Researcher: The surface this antibody Fv covers on its target, a copper chaperone from Cyanobacteriota, is a helical face and the loops beside it.

The target sequence is MSLKINVPTLADSKEAQKLTDAIATVDPTAKVEVDIESKTVTIDSSDSGKPVASEESIKQAISATGHSIKE

The starting Fv is VH: EVQLVESGGGLVQPGGSLRLSCAASGFTFSEYIMHWVRQAPGKGLEWVGWIFALLGFIDYADSVKGRFTISADTSKNTAYLQMNSLRAEDTAVYYCARNFNNGLYWGQGTLVTVSS VL: DIQMTQSPSSLSASVGDRVTITCRASQDIYDFLAWYQQKPGKAPKLLIYSASNLASGVPSRFSGSGSGTDFTLTISSLQPEDFATYYCQQFLSMRTTFGQGTKVEIK

Computed backbone of the complex, before any changes:
Amino acid sequence: MSLKINVPTLADSKEAQKLTDAIATVDPTAKVEVDIESKTVTIDSSDSGKPVASEESIKQAISATGHSIKE
Amino acid sequence: EVQLVESGGGLVQPGGSLRLSCAASGFTFSEYIMHWVRQAPGKGLEWVGWIFALLGFIDYADSVKGRFTISADTSKNTAYLQMNSLRAEDTAVYYCARNFNNGLYWGQGTLVTVSS
Amino acid sequence: DIQMTQSPSSLSASVGDRVTITCRASQDIYDFLAWYQQKPGKAPKLLIYSASNLASGVPSRFSGSGSGTDFTLTISSLQPEDFATYYCQQFLSMRTTFGQGTKVEIK
């Protein structure tokens, strides 16, 4: 599963690390790329048949770190 | 079917304590931000606080900080609002609500009355 | 915290009228705004999310518009069941806040 989320409130690498850590806690199989310049977070979850967190749970995790997301 | 059922409301004296429960069904509540929102009789809606149980994150409105505690029991799919040092201005219907698509899905509410 | 100001506080209208309710945020909230309908003795019901998206099961006579600081809820043809109080809510911050509400009364 690949998910690309716009996070307009993302300002710097410290906040990017908080987002990445939160997503990794929710879905340990997620590979997270953060582009601070474009305010974009890309999440690729494993297709190996293991349970993965829902798209909504990942969005909730980003929101819980103090950021807003745009769909 | 997603359901949120609040319970534990009642009449309590000023300075007293009360614990509210929000029982969730139809979803794993710990994977969602869960809000508490209150409404004083005849008044508008006021946010109280939220919990994201999966990460253990919690925040409170300034009006209740230090007096109210939000917690969760993930094995029971239930969130709690512990209210201490209650004041007359805390009289309200208390709702729990699930964060959903930049909006809230609400329970039915439970009434808390704080009066001498 | 972000303040939300609704206008008007109340209004009276006839069945079939077009009704407009406005909401202003104290800062840019992009489109992170929701609208709710609340009938007496009931929990609020989500009408509009992300400023303009109609929630599931909500009649198409409801619509939302705006971005930034100024937002509008419109009921294109008021029905008797639309007698209720309406609230806006910002979601730019998880310390979410509501407008004071607009009571819609049918003449």
């Amino acid at each position: 599963m690949s998910l690309k989320i716009n996070v307009p409130t993302l300002a710097d690498s410290k906040e990017a690390q908080k987002l990445t850590d939160a997503i990794a806690t929710v879905d340990p199989t997620a590979k997270v790329e953060v582009d601070i310049e474009s305010k974009t977070v890309t999440i690729d979850s494993s297709d190996s048949g293991k349970p993965v967190a829902s798209e909504e749970s990942i969005k909730q995790a980003i929101s819980a770190t103090g950021h807003s997301i745009k769909e | 079917e997603v359901q949120l059922v609040e319970s534990g409301g009642g009449l309590v004296q000023p300075g007293g304590s009360l614990r509210l429960s929000c029982a969730a069904s139809g979803f794993t509540f710990s994977e969602y931000i869960m809000h508490w929102v209150r409404q004083a009789p005849g008044k508008g809606l006021e946010w109280v606080g939220w919990i994201f149980a999966l990460l253990g994150f919690i925040d409170y409105a300034d009006s209740v900080k230090g007096r109210f505690t939000i917690s969760a029991d993930t094995s029971k799919n239930t969130a709690y609002l512990q209210m201490n040092s209650l004041r007359a201005e805390d009289t309200a219907v208390y709702y729990c609500a699930r964060n959903f698509n930049n909006g809230l899905y609400w329970g039915q509410g439970t009434l808390v009355t704080v009066s001498s | 915290d972000i303040q939300m100001t609704q206008s008007p506080s109340s209004l009276s209208a006839s069945v079939g009228d077009r009704v407009t309710i406005t909401c202003r945020a104290s800062q840019d909230i992009y489109d992170f705004l929701a609208w709710y309908q609340q009938k007496p003795g009931k929990a609020p019901k989500l009408l509009i999310y992300s400023a303009s998206n109609l929630a599931s099961g909500v009649p198409s006579r409801f619509s939302g518009s705006g971005s930034g600081t100024d937002f509008t809820l419109t009921i294109s043809s008021l029905q008797p069941e639309d007698f209720a109080t309406y609230y806006c809510q910002q979601f730019l911050s998880m310390r979410t806040t509501f407008g004071q509400g607009t009571k819609v009364e049918i003449k």

How do they meet?

Modeller: Numbering sequentially along each chain, VH covers the target's helices around Val26, Gln60 and Ala64, while VL covers its loops around Pro8 and Ser68 to Lys70. Every structure and binding outcome here is a computational prediction, not a measurement.

Researcher: Up, down or flat: binding after VL Leu92Ile?

Modeller: Up, in the prediction, so this variant becomes the reference, the best design so far, on which mutations are made and judged. Both residues rest against target Thr9 from CDR-L3 and hydrogen bond through their backbone to target Ser68. The contacts don't explain the gain, though isoleucine's branching near the backbone may steady the loop.

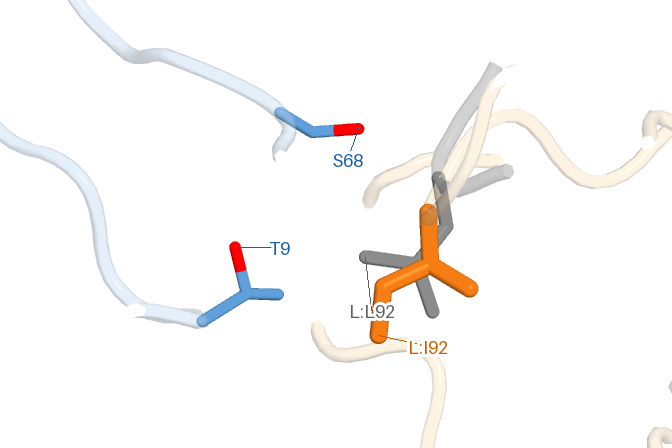
VL Leu92Ile beside target Thr9 and Ser68, with the old side chain gray, the new one orange and target residues blue. The close-ups each come from a single predicted structure, whose polar contacts are dashed; some don't hold up in repeat predictions, and the text doesn't count them.

Researcher: Would VH Leu54Phe bind more weakly than the reference, or more strongly?

Modeller: Probably neither; they are predicted roughly equal, and leucine stays. This CDR-H2 leucine touches target Val26, and phenylalanine also reaches target Ser57. There seems to be room for a ring, but little reward for it.

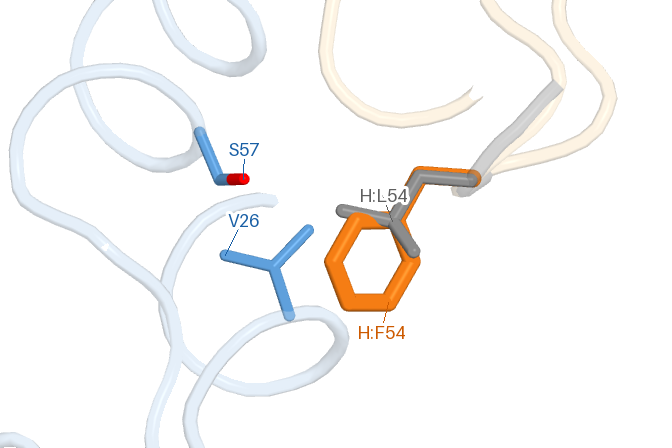
VH Leu54Phe with target Val26 and Ser57.

Researcher: Does VH Asn101Gly make the association less stable?

Modeller: Yes, the modelled association is less stable. The CDR-H3 asparagine lies against target Ile69, whereas glycine only grazes target Gln60. Removing the side chain loses that packing and may also loosen the loop.

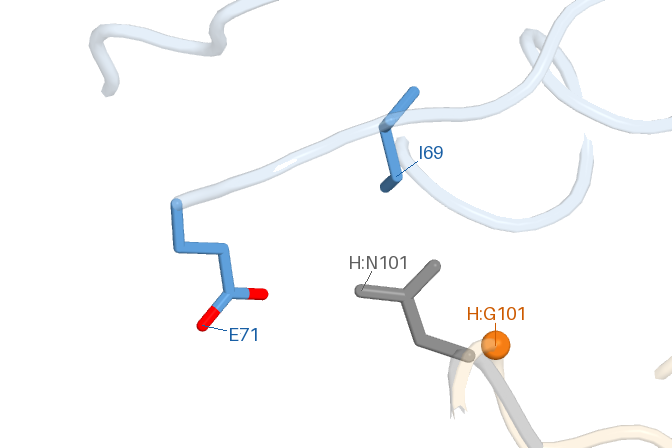
VH Asn101Gly with target Ile69 and Glu71.

Researcher: Is VH Glu31Asp with VL Tyr30Phe an upgrade or a downgrade?

Modeller: A sideways move for predicted binding, so the pair isn't kept. In CDR-H1, glutamate brushes target Ser54, Glu56, Ser57 and Gln60, while the shorter aspartate settles against Ser57. In CDR-L1, either ring sits on target Pro8. Both mutations are conservative, though opposing effects could be cancelling.

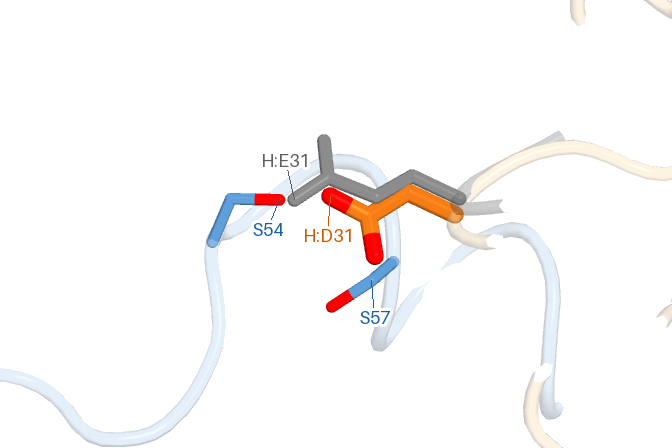
VH Glu31Asp with target Ser54 and Ser57.

Researcher: How would VH Phe52Asn with VH Asn101Ser change engagement with the target?

Modeller: It is predicted to weaken engagement greatly. In the reference, VH Phe52 lies across target Gln60, Ala61 and Ala64, and VH Asn101 meets target Ile69. The variant can't be placed reliably, so its contacts are unknown. Losing a ring over two alanines is plausibly costly, but either mutation could contribute.

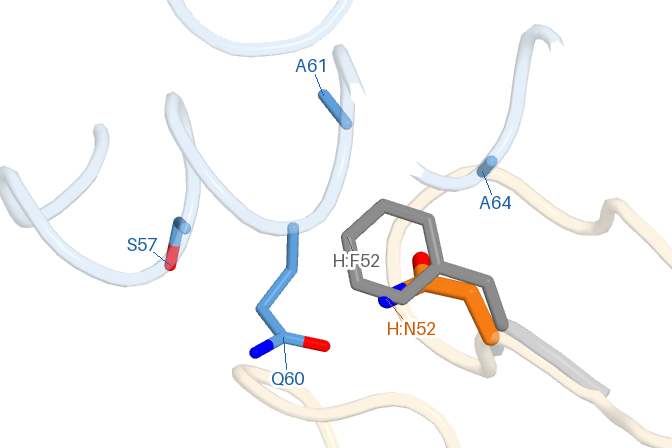
VH Phe52Asn, laid onto the earlier design's pose, with target Ser57, Gln60, Ala61 and Ala64.

Researcher: Does binding go up, down or stay flat with VH Asn101Leu?

Modeller: Down, as computed. Leucine leans on target Glu71 instead of Ile69. It is close to asparagine in size, but a greasy side chain is probably a poor partner for an acidic residue.

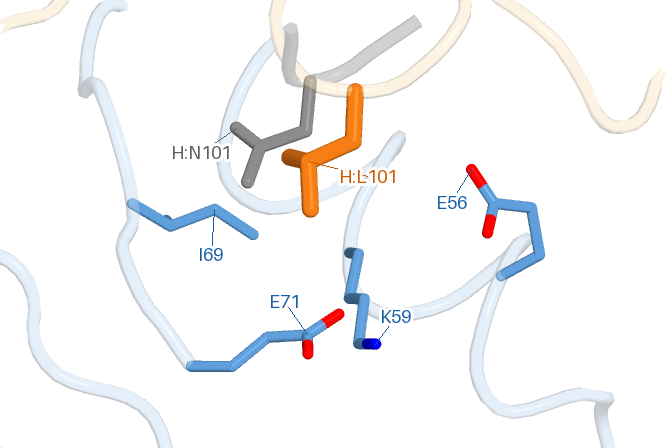
VH Asn101Leu with target Glu56, Lys59, Ile69 and Glu71.

Researcher: Would VH Phe52His with VL Met94Tyr be a weaker or stronger binder?

Modeller: Most likely weaker, by the prediction. Histidine keeps the contacts with target Gln60 and Ala64 but loses Ala61. Tyrosine packs against target Ser63 as methionine does, and adds a hydrogen bond to it. VH Glu31 also gains a hydrogen bond to target Ser57, and VH Asn99 gains packing on Gln60. These additions may not repay the lost nonpolar cover, though the two mutations can't be separated.

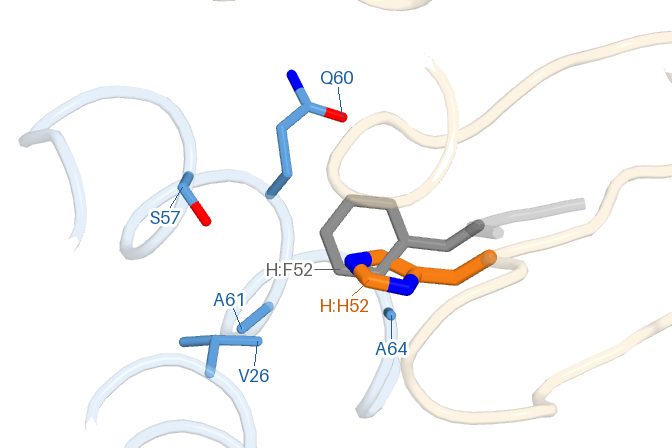
VH Phe52His with target Val26, Ser57, Gln60, Ala61 and Ala64.

Researcher: Does VL Asp31Asn destabilize the complex?

Modeller: Yes, it is predicted to be far less stable. The CDR-L1 aspartate forms a salt bridge with target Lys70, which asparagine hardly touches. Since the shape is nearly the same, the negative charge is probably what matters.

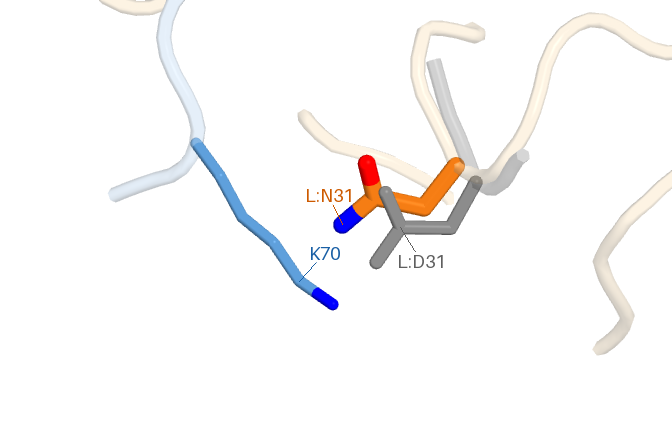
VL Asp31Asn with target Lys70.

Researcher: For binding, is VL Phe32Leu an upgrade or a downgrade?

Modeller: A predicted downgrade. This CDR-L1 ring spans target Pro8, Ser68, Ile69 and Lys70. Leucine loses Pro8 and only skims the rest. Being hydrophobic seems insufficient here, where a broad, flat face bridges two target loops.

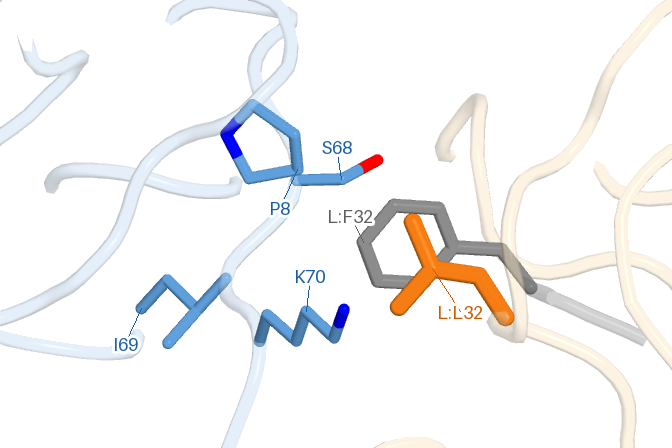
VL Phe32Leu with target Pro8, Ser68, Ile69 and Lys70.

Researcher: What would VH Ile33Ala do to engagement?

Modeller: It sharply weakens modelled engagement. The CDR-H1 isoleucine packs against target Ser63 and Ala64 while its backbone hydrogen bonds to target Gln60. No dependable binding arrangement emerges for alanine. It could make the same backbone bond in principle, which suggests that isoleucine's bulk helps seat the loop.

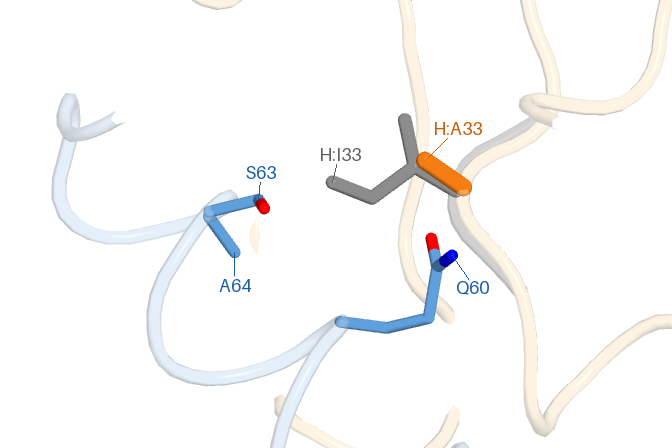
VH Ile33Ala, laid onto the earlier design's pose, with target Gln60, Ser63 and Ala64.

Researcher: Binding after VL Phe91Leu: up, down or flat?

Modeller: Far down, in the prediction. Either residue hydrogen bonds to target Ser68 through its backbone, so the contacts don't account for the drop. The ring may support CDR-L3 from within the antibody.

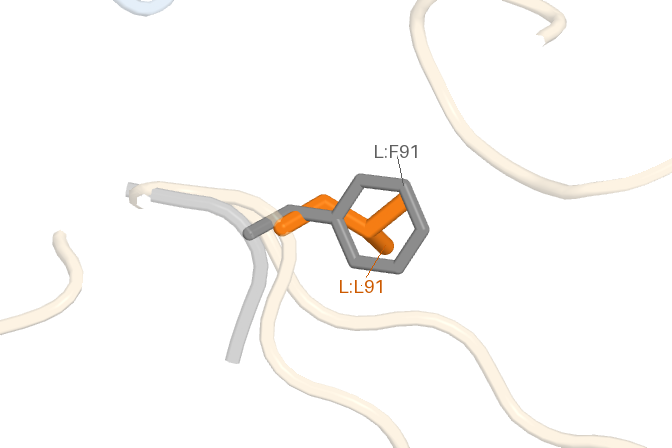
VL Phe91Leu, with no target residue close enough to be drawn.

Researcher: Would VH Asn101Ala bind more weakly or more strongly than the reference?

Modeller: Weaker binding is expected. Alanine only just reaches target Ile69, against which asparagine packs. With glycine and leucine also falling short, the position seems to prefer asparagine's combination of reach and polarity.

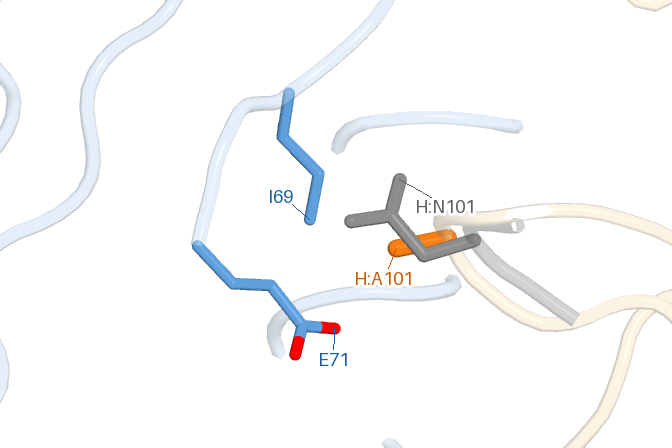
VH Asn101Ala with target Ile69 and Glu71.

Researcher: Does VL Phe91Gly make the association less stable?

Modeller: Yes, computed stability falls, though less than with leucine. The backbone hydrogen bond to target Ser68 again survives. Lost bulk alone can't explain both results, since glycine is the smaller; perhaps leucine's branched shape also disturbs its neighbours.

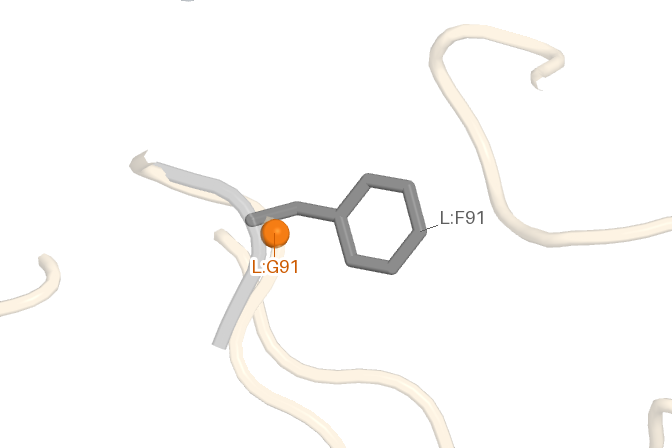
VL Phe91Gly, with no target residue near enough to show.

Researcher: Is VH Phe57Tyr with VL Tyr30Phe an upgrade or a downgrade?

Modeller: An upgrade in predicted binding, and both mutations join VL Ile92 in the reference. The VH ring, in CDR-H2, gains a hydroxyl and stays on target Ala64; the VL ring loses one and stays on target Pro8. These unchanged contacts offer no explanation. VL Tyr30Phe also appears in an earlier, neutral round, but with another partner, so neither mutation can take the credit alone.

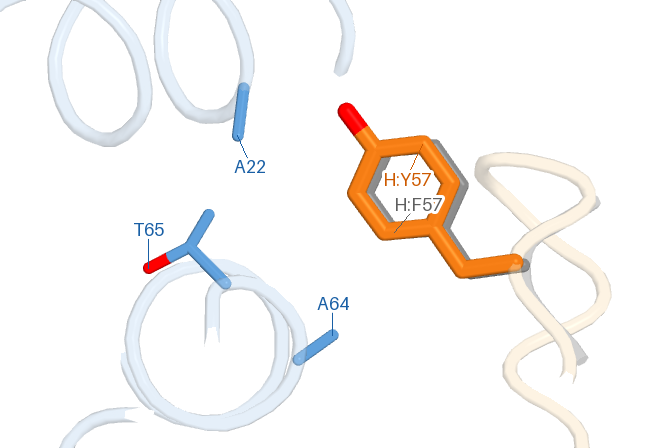
VH Phe57Tyr with target Ala22, Ala64 and Thr65.

Researcher: How would VH Tyr32Asn with VH Leu55Phe change engagement?

Modeller: It is expected to weaken engagement severely. The CDR-H1 tyrosine rests on target Glu56 and Gln60, which asparagine merely brushes. The CDR-H2 leucine fits among target Ala22, Thr25, Val26 and Ala61, and phenylalanine keeps all but Val26. VH Glu31 gains a hydrogen bond to target Ser54, apparently without compensating. One replacement may be too small or the other too bulky, or both.

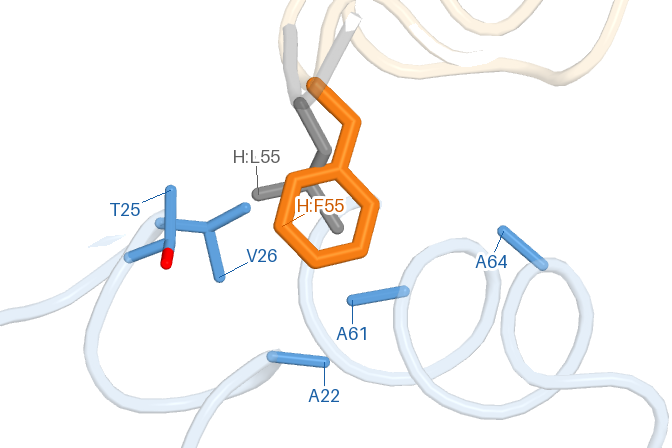
VH Leu55Phe with target Ala22, Thr25, Val26, Ala61 and Ala64.

Researcher: Up, down or flat for VL Phe91Leu on the present reference?

Modeller: Predicted binding is far down again. The backbone bond to target Ser68 persists, and VH Asn101 even gains packing on target Ile69 and a hydrogen bond to target Glu71. The same loss in two backgrounds supports a structural role for the ring.

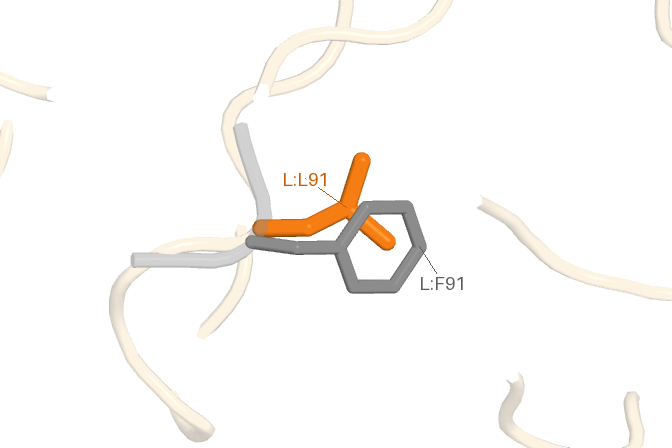
VL Phe91Leu, with no target residue within drawing distance.

Researcher: Would VH Gly103Ala bind more weakly or more strongly?

Modeller: More strongly, the prediction suggests, and it enters the reference. Neither residue makes a lasting contact with the target, so the effect is presumably indirect. Alanine restricts the backbone more than glycine and may hold CDR-H3 nearer its bound shape.

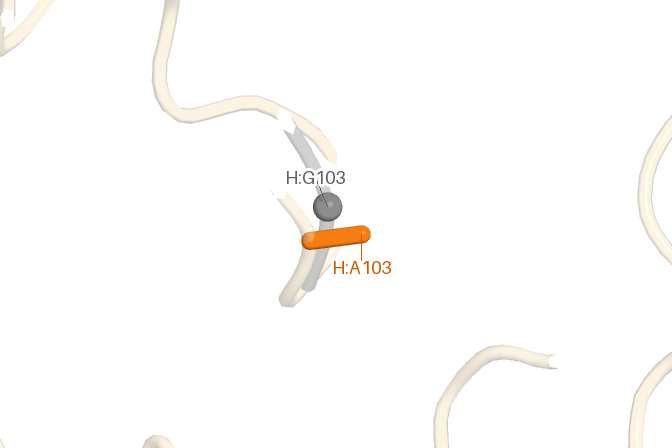
VH Gly103Ala, with no target residue close enough to appear.

Researcher: Does VH Trp50Phe with VL Ser93Ile destabilize the association?

Modeller: Yes, it is modelled as much less stable, so neither is kept. The CDR-H2 tryptophan presses on target Ala64, which the smaller ring scarcely reaches. In CDR-L3, serine and isoleucine both just graze target Gly66 and Ser68. Lost packing is a plausible cause, but isoleucine could also strain its loop.

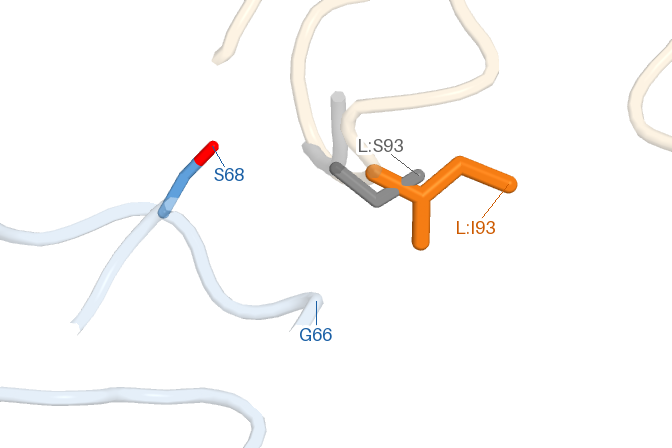
VL Ser93Ile with target Gly66 and Ser68.

Researcher: Which design is best overall?

Modeller: The one carrying VH Phe57Tyr, VH Gly103Ala, VL Tyr30Phe and VL Leu92Ile. It is predicted to bind far better than the start, with a confidently modelled interface.

Its sequence is VH: EVQLVESGGGLVQPGGSLRLSCAASGFTFSEYIMHWVRQAPGKGLEWVGWIFALLGYIDYADSVKGRFTISADTSKNTAYLQMNSLRAEDTAVYYCARNFNNALYWGQGTLVTVSS VL: DIQMTQSPSSLSASVGDRVTITCRASQDIFDFLAWYQQKPGKAPKLLIYSASNLASGVPSRFSGSGSGTDFTLTISSLQPEDFATYYCQQFISMRTTFGQGTKVEIK

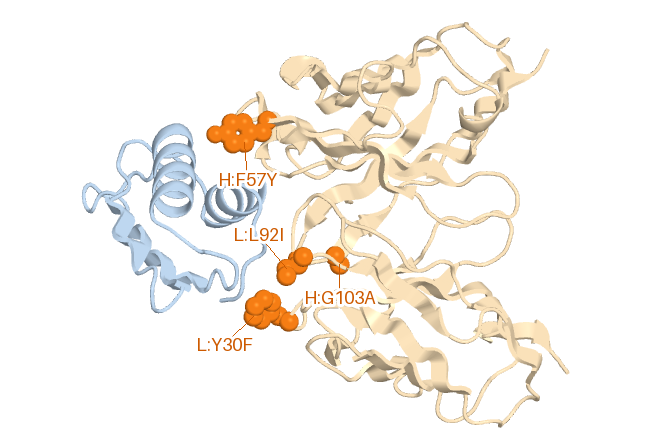
The whole final complex, with the target pale blue, the binder pale orange and the side chains that differ from the start as orange spheres.

Researcher: What does this target want from a binder?

Modeller: On the helices, the predictions favor substantial nonpolar side chains over the target's small alanines: VH Ile33, Trp50, Phe52 and Tyr57 around target Ala64, and VH Leu55 between target Val26 and Ala61. Target Gln60 takes hydrogen bonds from VH Asn99 and the VH Ile33 backbone, with the VH Tyr32 ring alongside. Of these positions, only VH Ile33 is tested by a single mutation.

On the loops, they favor a negative charge at VL 31 for target Lys70, a broad ring at VL 32, isoleucine at VL 92 by target Thr9, and asparagine at VH 101 by target Ile69. The backbone at VL 91 and 92 holds target Ser68. Behind the contacts, they favor phenylalanine at VL 91 and alanine at VH 103, probably for loop shape.

They disfavor neutralizing the salt bridge, shrinking the main packing residues and, on the evidence of paired mutations, swapping rings for small polar groups. The predicted gains come from small changes that leave the existing contacts in place.